# Nanobody Recognition of a Peptidylprolyl Isomerase: A Case Study

The target was a peptidylprolyl isomerase, a member of the enzymes that speed cis–trans isomerization of the peptide bond before proline; the chain used may be a single domain. The binder was a nanobody of 112 residues, which meets its target mainly through three loops, CDR1, CDR2 and CDR3. Both chains are numbered sequentially.

Target sequence: MFRTSITRIARFNQLTPSISTIRPFSQTVARMTIPSLPGLQVEVTQEGSGVETKRGDTIDVHYTGTLTDGKKFDSSRDRNSPLTFTVGSGQVIKGWDEGLLGMKVGEKRILTIAPALGYGARGVGGVIPPNATLIFDTELVAIK

Starting nanobody: EVQLVESGGGLVQAGGSLRLSCVASGIIFSLLATAWYRQPPGNERDWVATIFNDIKAYADSVKGRFTVSRDNAKNTLYLQMNSLEPEDTATYYCWDADYKIWGQGTLVTVSS

Structure prediction before any mutation:
Amino acid sequence: MFRTSITRIARFNQLTPSISTIRPFSQTVARMTIPSLPGLQVEVTQEGSGVETKRGDTIDVHYTGTLTDGKKFDSSRDRNSPLTFTVGSGQVIKGWDEGLLGMKVGEKRILTIAPALGYGARGVGGVIPPNATLIFDTELVAIK
Amino acid sequence: EVQLVESGGGLVQAGGSLRLSCVASGIIFSLLATAWYRQPPGNERDWVATIFNDIKAYADSVKGRFTVSRDNAKNTLYLQMNSLEPEDTATYYCWDADYKIWGQGTLVTVSS
């Protein structure tokens, strides 16, 4: 039994749990708003817990990236090694830098990223065609 | 501030080899989709090779002769060019697809 949040009353009462118990795992519905940006769709497919990612955090992310026809172009899961990077810092495409903010460990998101927030009209030769919409199935593994 | 600088070009005889380097400053290549392009005299830039995470891809005209690689500790992208042909004569450019920037280019001339 363990629960307790405390307040200025912190000293008495609650030899029990305070507690009215509550929803520790709900992460409080007052959680951060899901990022919104033209050309970026974010769908949360599994909730996580704990603190949310912020710009400048170093995070570990598993992902599988596919084109709109379902063709996989990359996956960290095939390597059994998540990608580590500093989010919000320009180290990855803009759709990731914005779409992976406010994310909790264990949370999964599908990001649908228009070309302007991905690799644009040039694409990535041999891998991403011009003007491709990208779909990433992501999972936040850790915030370091 | 963010820059890509190519080097290693020069004049080489057909059948010879060169290794090009692209050093990045202000960015970290290890997380990025990076590529080599080339612009033959009087023509448009053509894609040559890409590194994207563990994926390496090559244009048909260079498969088996060119190898792209990356040294993360030196923040440098390489293009090893073997069995060079006169048709490989071009200015070679490094491209970073995440930052969408080009290097200034390095000229390769392959003589018969």
């Amino acid at each position: 039994m363990f629960r307790t949040s405390i307040t200025r009353i912190a000293r008495f009462n609650q030899l029990t749990p305070s507690i009215s118990t509550i929803r520790p795992f709900s992460q409080t519905v007052a959680r951060m708003t899901i990022p919104s940006l033209p050309g970026l769709q974010v769908e949360v497919t599994q909730e996580g817990s704990g603190v949310e990612t912020k710009r400048g955090d170093t995070i570990d992310v598993h992902y599988t990236g596919t084109l709109t026809d379902g063709k996989k172009f990359d996956s960290s899961r095939d390597r059994n090694s998540p990608l580590t990077f500093t989010v919000g810092s320009g180290q990855v495409i803009k759709g990731w830098d914005e779409g992976l903010l406010g994310m909790k460990v264990g949370e999964k998101r599908i990001l649908t990223i228009a070309p302007a927030l991905g690799y644009g009209a040039r694409g990535v030769g041999g891998v991403i065609p011009p003007n491709a919409t990208l779909i990433f199935d992501t999972e936040l593994v850790a915030i370091k | 501030e963010v820059q890509l600088v190519e080097s290693g070009g020069g004049l080489v005889q057909a059948g010879g080899s060169l290794r090009l380097s692209c050093v990045a400053s202000g960015i970290i290549f290890s997380l990025l989709a990076t590529a080599w392009y080339r612009q033959p005299p009087g023509n448009e830039r053509d894609w040559v090779a890409t590194i994207f995470n563990d994926i390496k891809a090559y244009a048909d005209s260079v498969k088996g002769r060119f190898t792209v690689s990356r040294d993360n500790a030196k923040n440098t992208l390489y293009l090893q060019m073997n069995s060079l042909e006169p048709e490989d004569t071009a200015t070679y450019y490094c491209w970073d697809a995440d930052y969408k920037i080009w290097g200034q280019g390095t000229l390769v001339t392959v003589s018969s």

The site on the target was largely hydrophobic, lined by Tyr63, Phe73, Leu83, Phe85, Trp96 and Tyr119. Two loops bordered it, one running from Ser89 to Ile93 and the other from Arg122 to Ile128. Asp74, Arg79 and Arg122 supplied charge. Structures and outcomes alike were computed, not measured: each effect on binding was inferred from how a structure prediction model rated the interface. Each mutant was built on the current lead, the best design up to that point.

1. The first mutation was Phe52→Leu, in CDR2. It was predicted to be detrimental to binding, and the starting design remained the current lead. Phe52 had packed against the target's Phe73, Tyr119, Val127 and Ile128, whereas Leu52 packed only against Asp74. A likely reason is that the smaller, non-aromatic side chain filled this hydrophobic area less well.

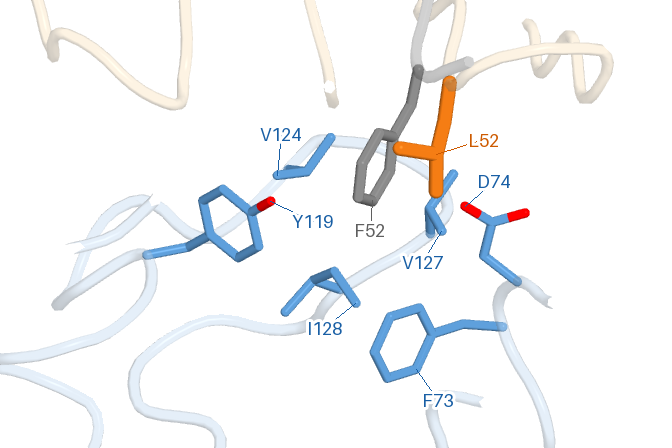
Close-up of Phe52→Leu, with the old side chain gray, the new one orange, and the target's Phe73, Asp74, Tyr119, Val124, Val127 and Ile128 blue. In every panel, a dashed line is a polar contact in that particular model; the discussion ignores those that don't recur across predictions.

2. The next mutant combined Asp54→Trp in CDR2 with Ala97→Ile in CDR3. Predicted binding was severely impaired, and the mutant was dropped. Asp54 had formed a salt bridge with the target's Arg79, and Ala97 had packed against Tyr119. Neither new side chain could be placed reliably. Trp cannot replace the negative charge facing Arg79, which may have contributed, but the two mutations were not separated.

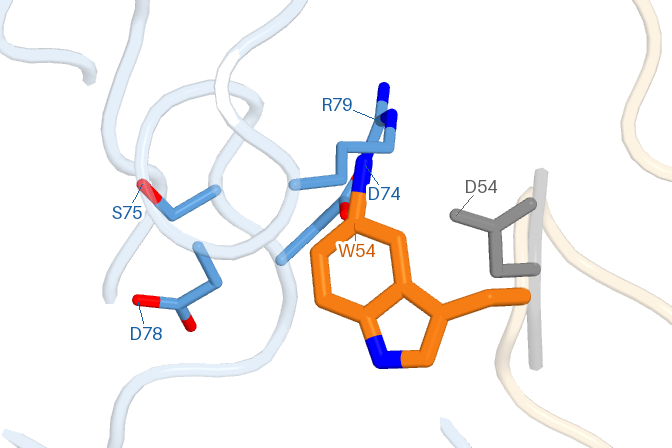
Close-up of Asp54→Trp near the target's Asp74, Ser75, Asp78 and Arg79.

3. Lys100→Tyr, in CDR3, was tried alone. Binding was predicted to go down, so the current lead did not change. The Lys100 side chain had hydrogen-bonded to the backbone of the target's Gly118, while Tyr100 made no lasting contact. The loss of that polar interaction probably explains at least part of the decline.

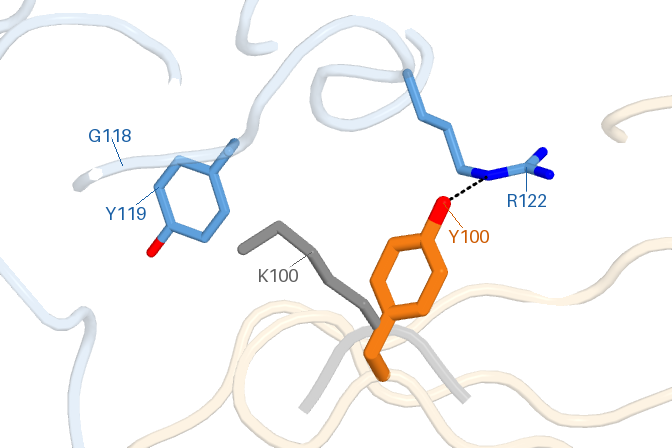
Close-up of Lys100→Tyr near the target's Gly118, Tyr119 and Arg122.

4. Phe52→Ile in CDR2 was paired with Tyr99→Thr in CDR3. This mutant was predicted to rank alongside the current lead, which was kept. Ile52 packed against Asp74 and Val127, a narrower set than Phe52 had reached. Tyr99 had hydrogen-bonded to the backbone of Gly90 and packed against that residue; Thr99 packed against Gln91 instead. Asn53 exchanged its hydrogen bond to Tyr63 for one to Arg79, while Ala33 and Asp54 lost packing. The contacts do not clearly explain why so little changed overall.

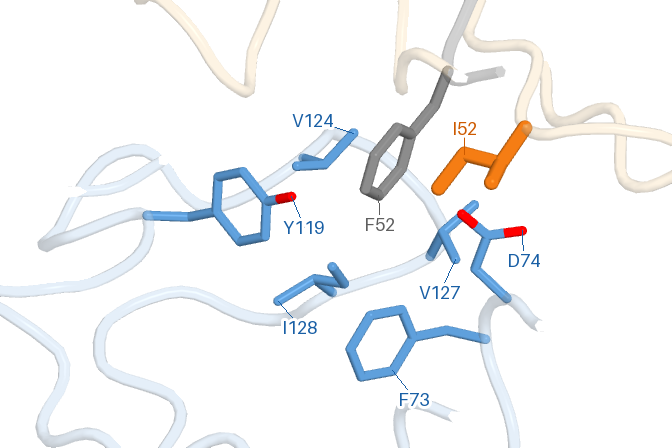
Close-up of Phe52→Ile near the target's Phe73, Asp74, Tyr119, Val124, Val127 and Ile128.

5. Leu32→Ile in CDR1 was joined to Asp98→Tyr in CDR3. Predicted binding was much lower, and the current lead stood. Leu32 had made only slight contact with Gln91, and Ile32 made none that lasted. Asp98 had packed against Ile93 and Tyr119 and hydrogen-bonded to Tyr119; Tyr98 packed against Val92 and Ile93 but lost Tyr119 altogether. Replacing a small, charged side chain with a bulky aromatic one may have been the costlier change, though the pair leaves this open.

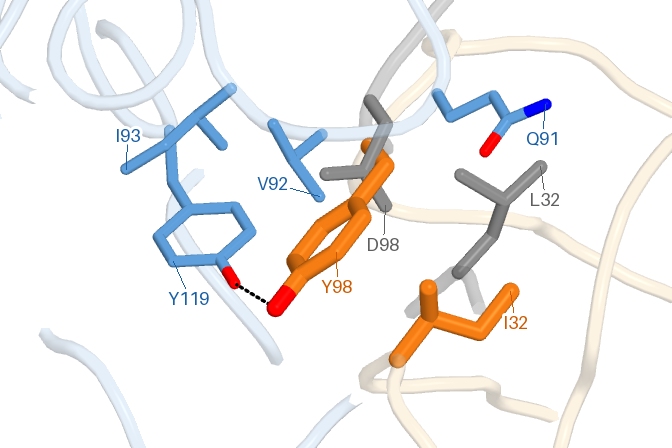
Close-up of Asp98→Tyr and Leu32→Ile near the target's Gln91, Val92, Ile93 and Tyr119.

6. Phe52→Tyr in CDR2 came with Ala97→Asp in CDR3. Predicted binding by this mutant trailed that of the current lead by a wide margin, and it went no further. Tyr52 packed against Phe73, Asp74, Val124 and Val127, but not Tyr119 or Ile128. Asp97 still packed against Tyr119, as Ala97 had. Added polarity at two hydrophobic contacts may have been unfavorable, but neither mutation can be blamed alone.

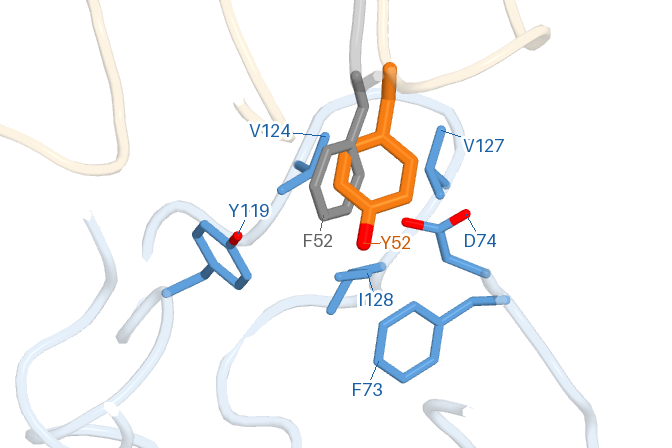
Close-up of Phe52→Tyr near the target's Phe73, Asp74, Tyr119, Val124, Val127 and Ile128.

7. Ile55→Tyr in CDR2 was combined with Trp95→Ser in CDR3. The pair was predicted to be strongly detrimental to binding, leaving the current lead in place. Ile55 had only grazed Phe73 and Val127, while Trp95 had packed against Arg122. The new side chains had no dependable placement. Ser is far smaller than Trp and could hardly cover Arg122 as well, a plausible but unisolated cause.

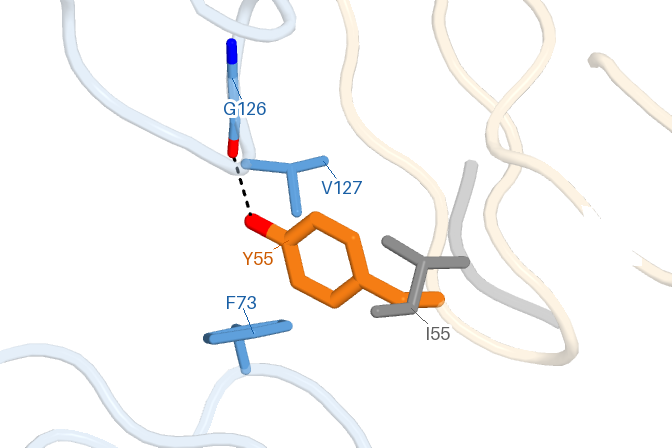
Close-up of Ile55→Tyr near the target's Phe73, Gly126 and Val127.

8. Leu31→Tyr in CDR1 was tested with Ile55→Ala in CDR2. Binding was predicted to be impaired, and the mutant was not carried forward. Leu31 had packed against Leu83 and Phe85; Tyr31 kept only Leu83. Ala55 lost the slight contact Ile55 had made with Phe73 and Val127, and Ala33 no longer packed against Tyr119. Reduced hydrophobic contact probably mattered, but the share of each mutation is unknown.

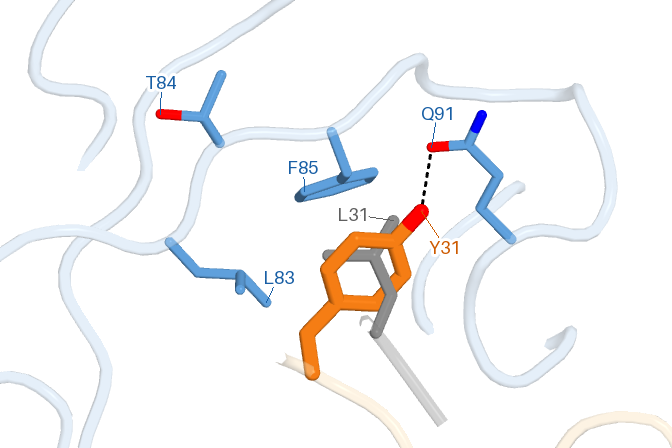
Close-up of Leu31→Tyr near the target's Leu83, Thr84, Phe85 and Gln91.

9. Asn53→Gly, in CDR2, was tried alone. Binding was predicted to go up, and this mutant became the current lead. Asn53 had hydrogen-bonded to Tyr63 and Asp74 and packed against Asp74, whereas Gly53 made only faint contact with Asp74 and Arg79. Neighboring Phe52 gained packing against Val124. Removing the side chain may have helped Phe52 to settle, although the lost hydrogen bonds would not by themselves suggest a gain.

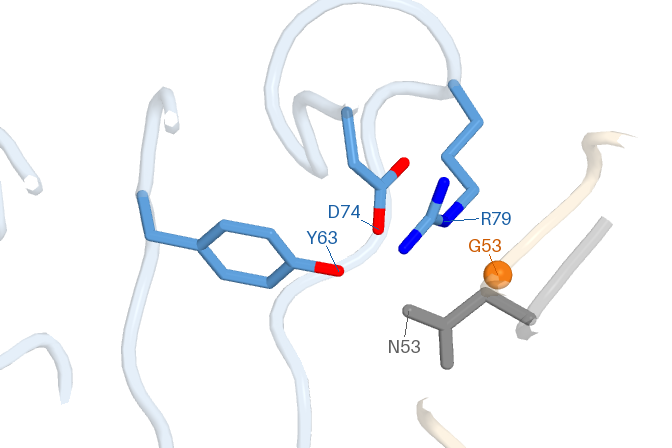
Close-up of Asn53→Gly near the target's Tyr63, Asp74 and Arg79.

10. Leu31→Pro in CDR1 was added together with Asp54→Gly in CDR2. The mutant was predicted to rank above the current lead and replaced it. Leu31, which by then packed only against Leu83, gave way to a Pro that packed against Leu83, Gln91 and Val92. Gly54 gave up the salt bridge with Arg79 and kept only slight contact with Asp74 and Arg79. The Asp98 side chain gained a hydrogen bond to the backbone of Ile93. The wider contact of the nonpolar Pro may have outweighed the lost charge pair.

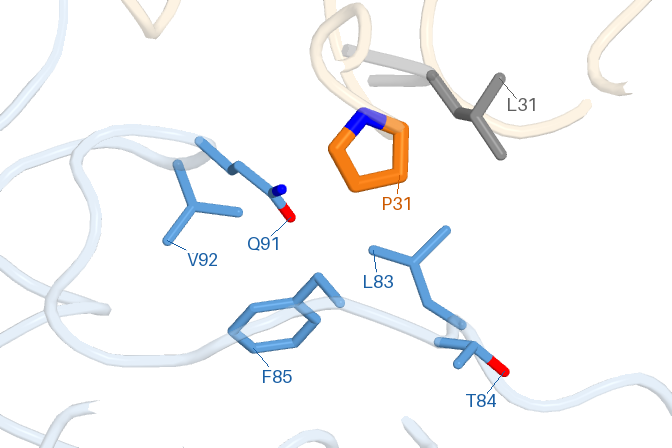
Close-up of Leu31→Pro near the target's Leu83, Thr84, Phe85, Gln91 and Val92.

11. Phe52→Tyr in CDR2 returned, now with Lys100→Leu in CDR3. Predicted binding was far lower, and the current lead was retained. Tyr52 kept most of Phe52's packing, lost Ile128 and gained a hydrogen bond to Tyr119. Leu100 made no lasting contact in place of Lys100's hydrogen bond to the Gly118 backbone, and Asp98 stopped packing against Tyr119. Leu32 gained Trp96, and Tyr99 a hydrogen bond to the Ser89 backbone. Leu cannot replace Lys100's polar contact, which may account for part of the loss.

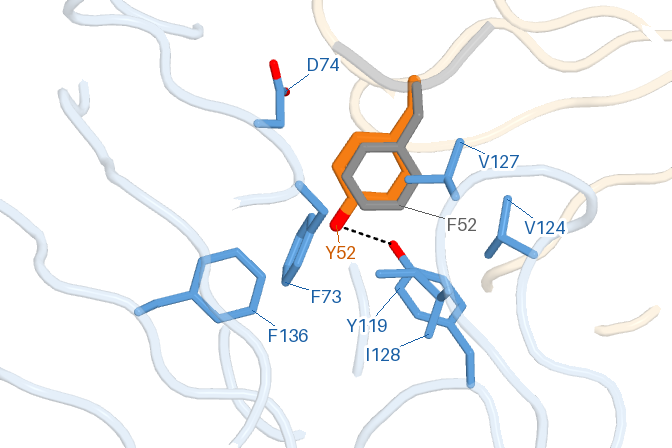
Close-up of Phe52→Tyr near the target's Phe73, Asp74, Tyr119, Val124, Val127, Ile128 and Phe136.

12. Pro31→Leu in CDR1 was paired with Asp98→Asn in CDR3. Predicted binding trailed that of the current lead, which remained in use. Leu31 packed against Phe85 and Gln91 and formed a backbone-to-backbone hydrogen bond with Gln91, but lost Leu83 and Val92. Asn98 hydrogen-bonded to the backbone of Val92, giving up Asp98's bonds to Tyr119 and the Ile93 backbone. Leu32 and Tyr99 gained contacts with Trp96 and Gly90. Asn is close to Asp in size but uncharged, so the missing charge may have mattered.

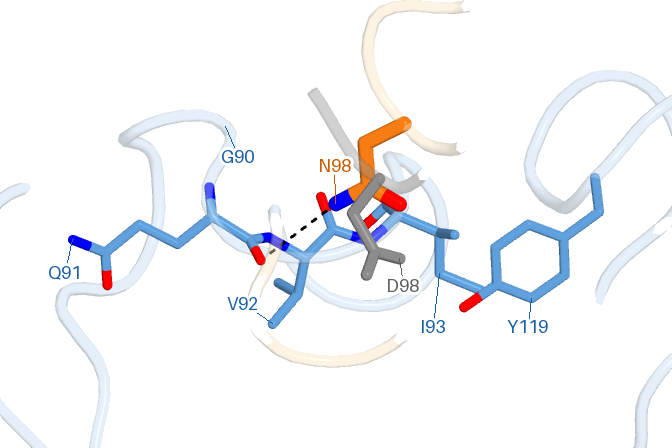
Close-up of Asp98→Asn near the target's Gly90, Gln91, Val92, Ile93 and Tyr119.

13. Lys100→Asp, in CDR3, was made alone. Predicted binding was preserved, with no improvement to carry forward. The hydrogen bond to the Gly118 backbone disappeared, but Asp100 formed a salt bridge with Arg122. Leu32 gained packing against Trp96, while Asp98 lost its hydrogen bond to the Ile93 backbone. The new attraction between opposite charges probably offset what was lost.

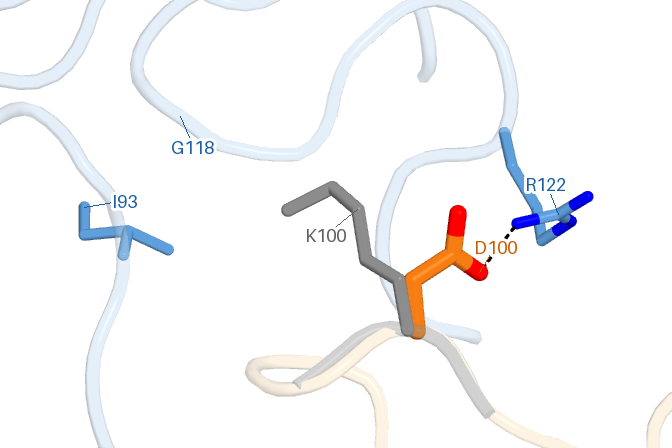
Close-up of Lys100→Asp near the target's Ile93, Gly118 and Arg122.

14. Ile55→Thr in CDR2 was joined to Tyr99→Arg in CDR3. The pair was predicted to be beneficial for binding and became the current lead. Ile55 had packed only against Val127. Thr55 packed against Asp74, its side chain hydrogen-bonded to Asp74 and to the Phe73 backbone, and its own backbone also bonded to Asp74. Arg99 hydrogen-bonded to the Gly90 backbone and packed against Gly90 and Gln91, where Tyr99 had packed against Gly90 alone. Phe29, Leu32 and Thr50 gained contacts with Gln91, Trp96 and Val127. The added polar contacts plausibly helped, but the mutations' separate effects are unknown.

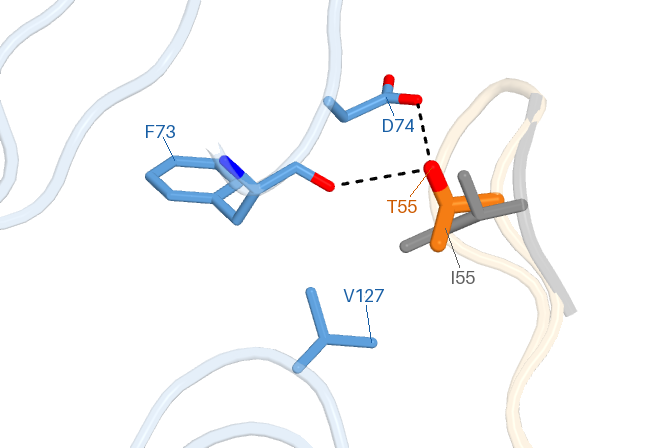
Close-up of Ile55→Thr near the target's Phe73, Asp74 and Val127.

15. Ser30→His, in CDR1, was tried alone. Binding was predicted to stay flat, so the current lead was unchanged. Ser30's side-chain hydrogen bond to the Gln91 backbone was lost, and His30 made only passing contact with Leu83. Phe29 lost its backbone bond to Gln91, and Pro31 its packing against Gln91 and Val92. The contacts alone would have suggested a loss, and they do not explain its absence.

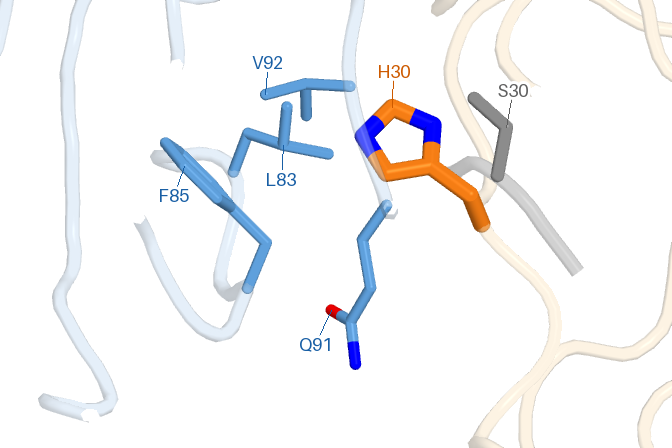
Close-up of Ser30→His near the target's Leu83, Phe85, Gln91 and Val92.

16. Pro31→Tyr in CDR1 was combined with Gly53→Ile in CDR2. The mutant was predicted to rank far below the current lead and was discarded. Pro31 had packed against Leu83, Phe85, Gln91 and Val92; Tyr31 kept only Leu83. Ile53 packed against Asp74 and Arg79, which Gly53 had only brushed. Hydrogen bonds from Phe29 and Ser30 to Gln91, and from the Thr55 backbone to Asp74, were also lost. A greasy Ile beside two charged residues is a poor chemical match, though the pair hides its share of the loss.

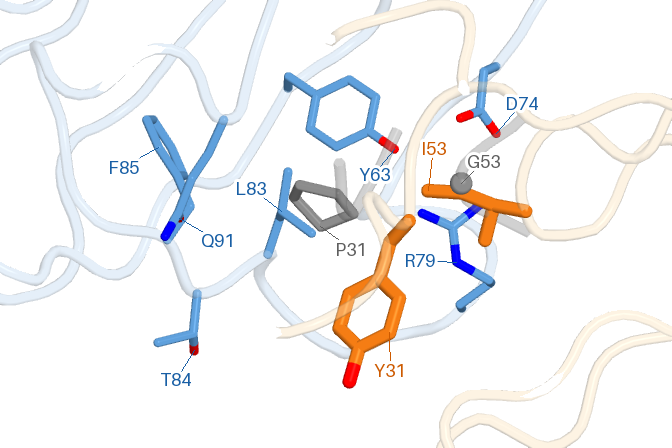
Close-up of Pro31→Tyr and Gly53→Ile near the target's Tyr63, Asp74, Arg79, Leu83, Thr84, Phe85 and Gln91.

The best design overall was therefore the mutant from paragraph 14, which carried Leu31→Pro, Asn53→Gly, Asp54→Gly, Ile55→Thr and Tyr99→Arg. It was predicted to bind far better than the starting design.

Final nanobody: EVQLVESGGGLVQAGGSLRLSCVASGIIFSPLATAWYRQPPGNERDWVATIFGGTKAYADSVKGRFTVSRDNAKNTLYLQMNSLEPEDTATYYCWDADRKIWGQGTLVTVSS

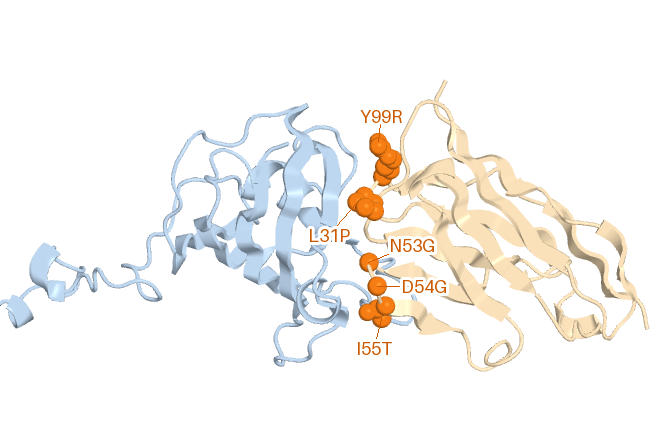
The whole final complex, with the target pale blue, the binder pale orange, and the side chains that differ from the start shown as orange spheres.

**What this target wants from a binder**

The predictions favored a hydrophobic core ringed by selective polar contacts. At binder position 52, Phe suited the pocket around Phe73, Tyr119 and Val127: Leu alone was worse, and Tyr fell far behind in two pairs, although Ile was tolerated alongside another mutation. Position 31 favored compact, nonpolar Pro against Leu83 and Gln91, with Leu and Tyr faring worse in pairs.

Near Asp74 and Arg79, the predictions favored Gly at position 53, the clearest single gain. Gly at 54 and Thr at 55 belonged to improved pairs, so their individual value is less certain. In CDR3, Asp98 appeared worth keeping for its polar contacts with Tyr119 and Ile93, and Arg99 looked promising beside Gly90 and Gln91. Position 100 favored a charged side chain: Lys and Asp performed alike through different partners, whereas Tyr did worse. Ala97 and Trp95 are best left alone for now, since mutants altering them fell sharply, always with a second mutation. The predictions advise against bulky residues at 53 and 98, and against judging a mutation by its number of contacts alone.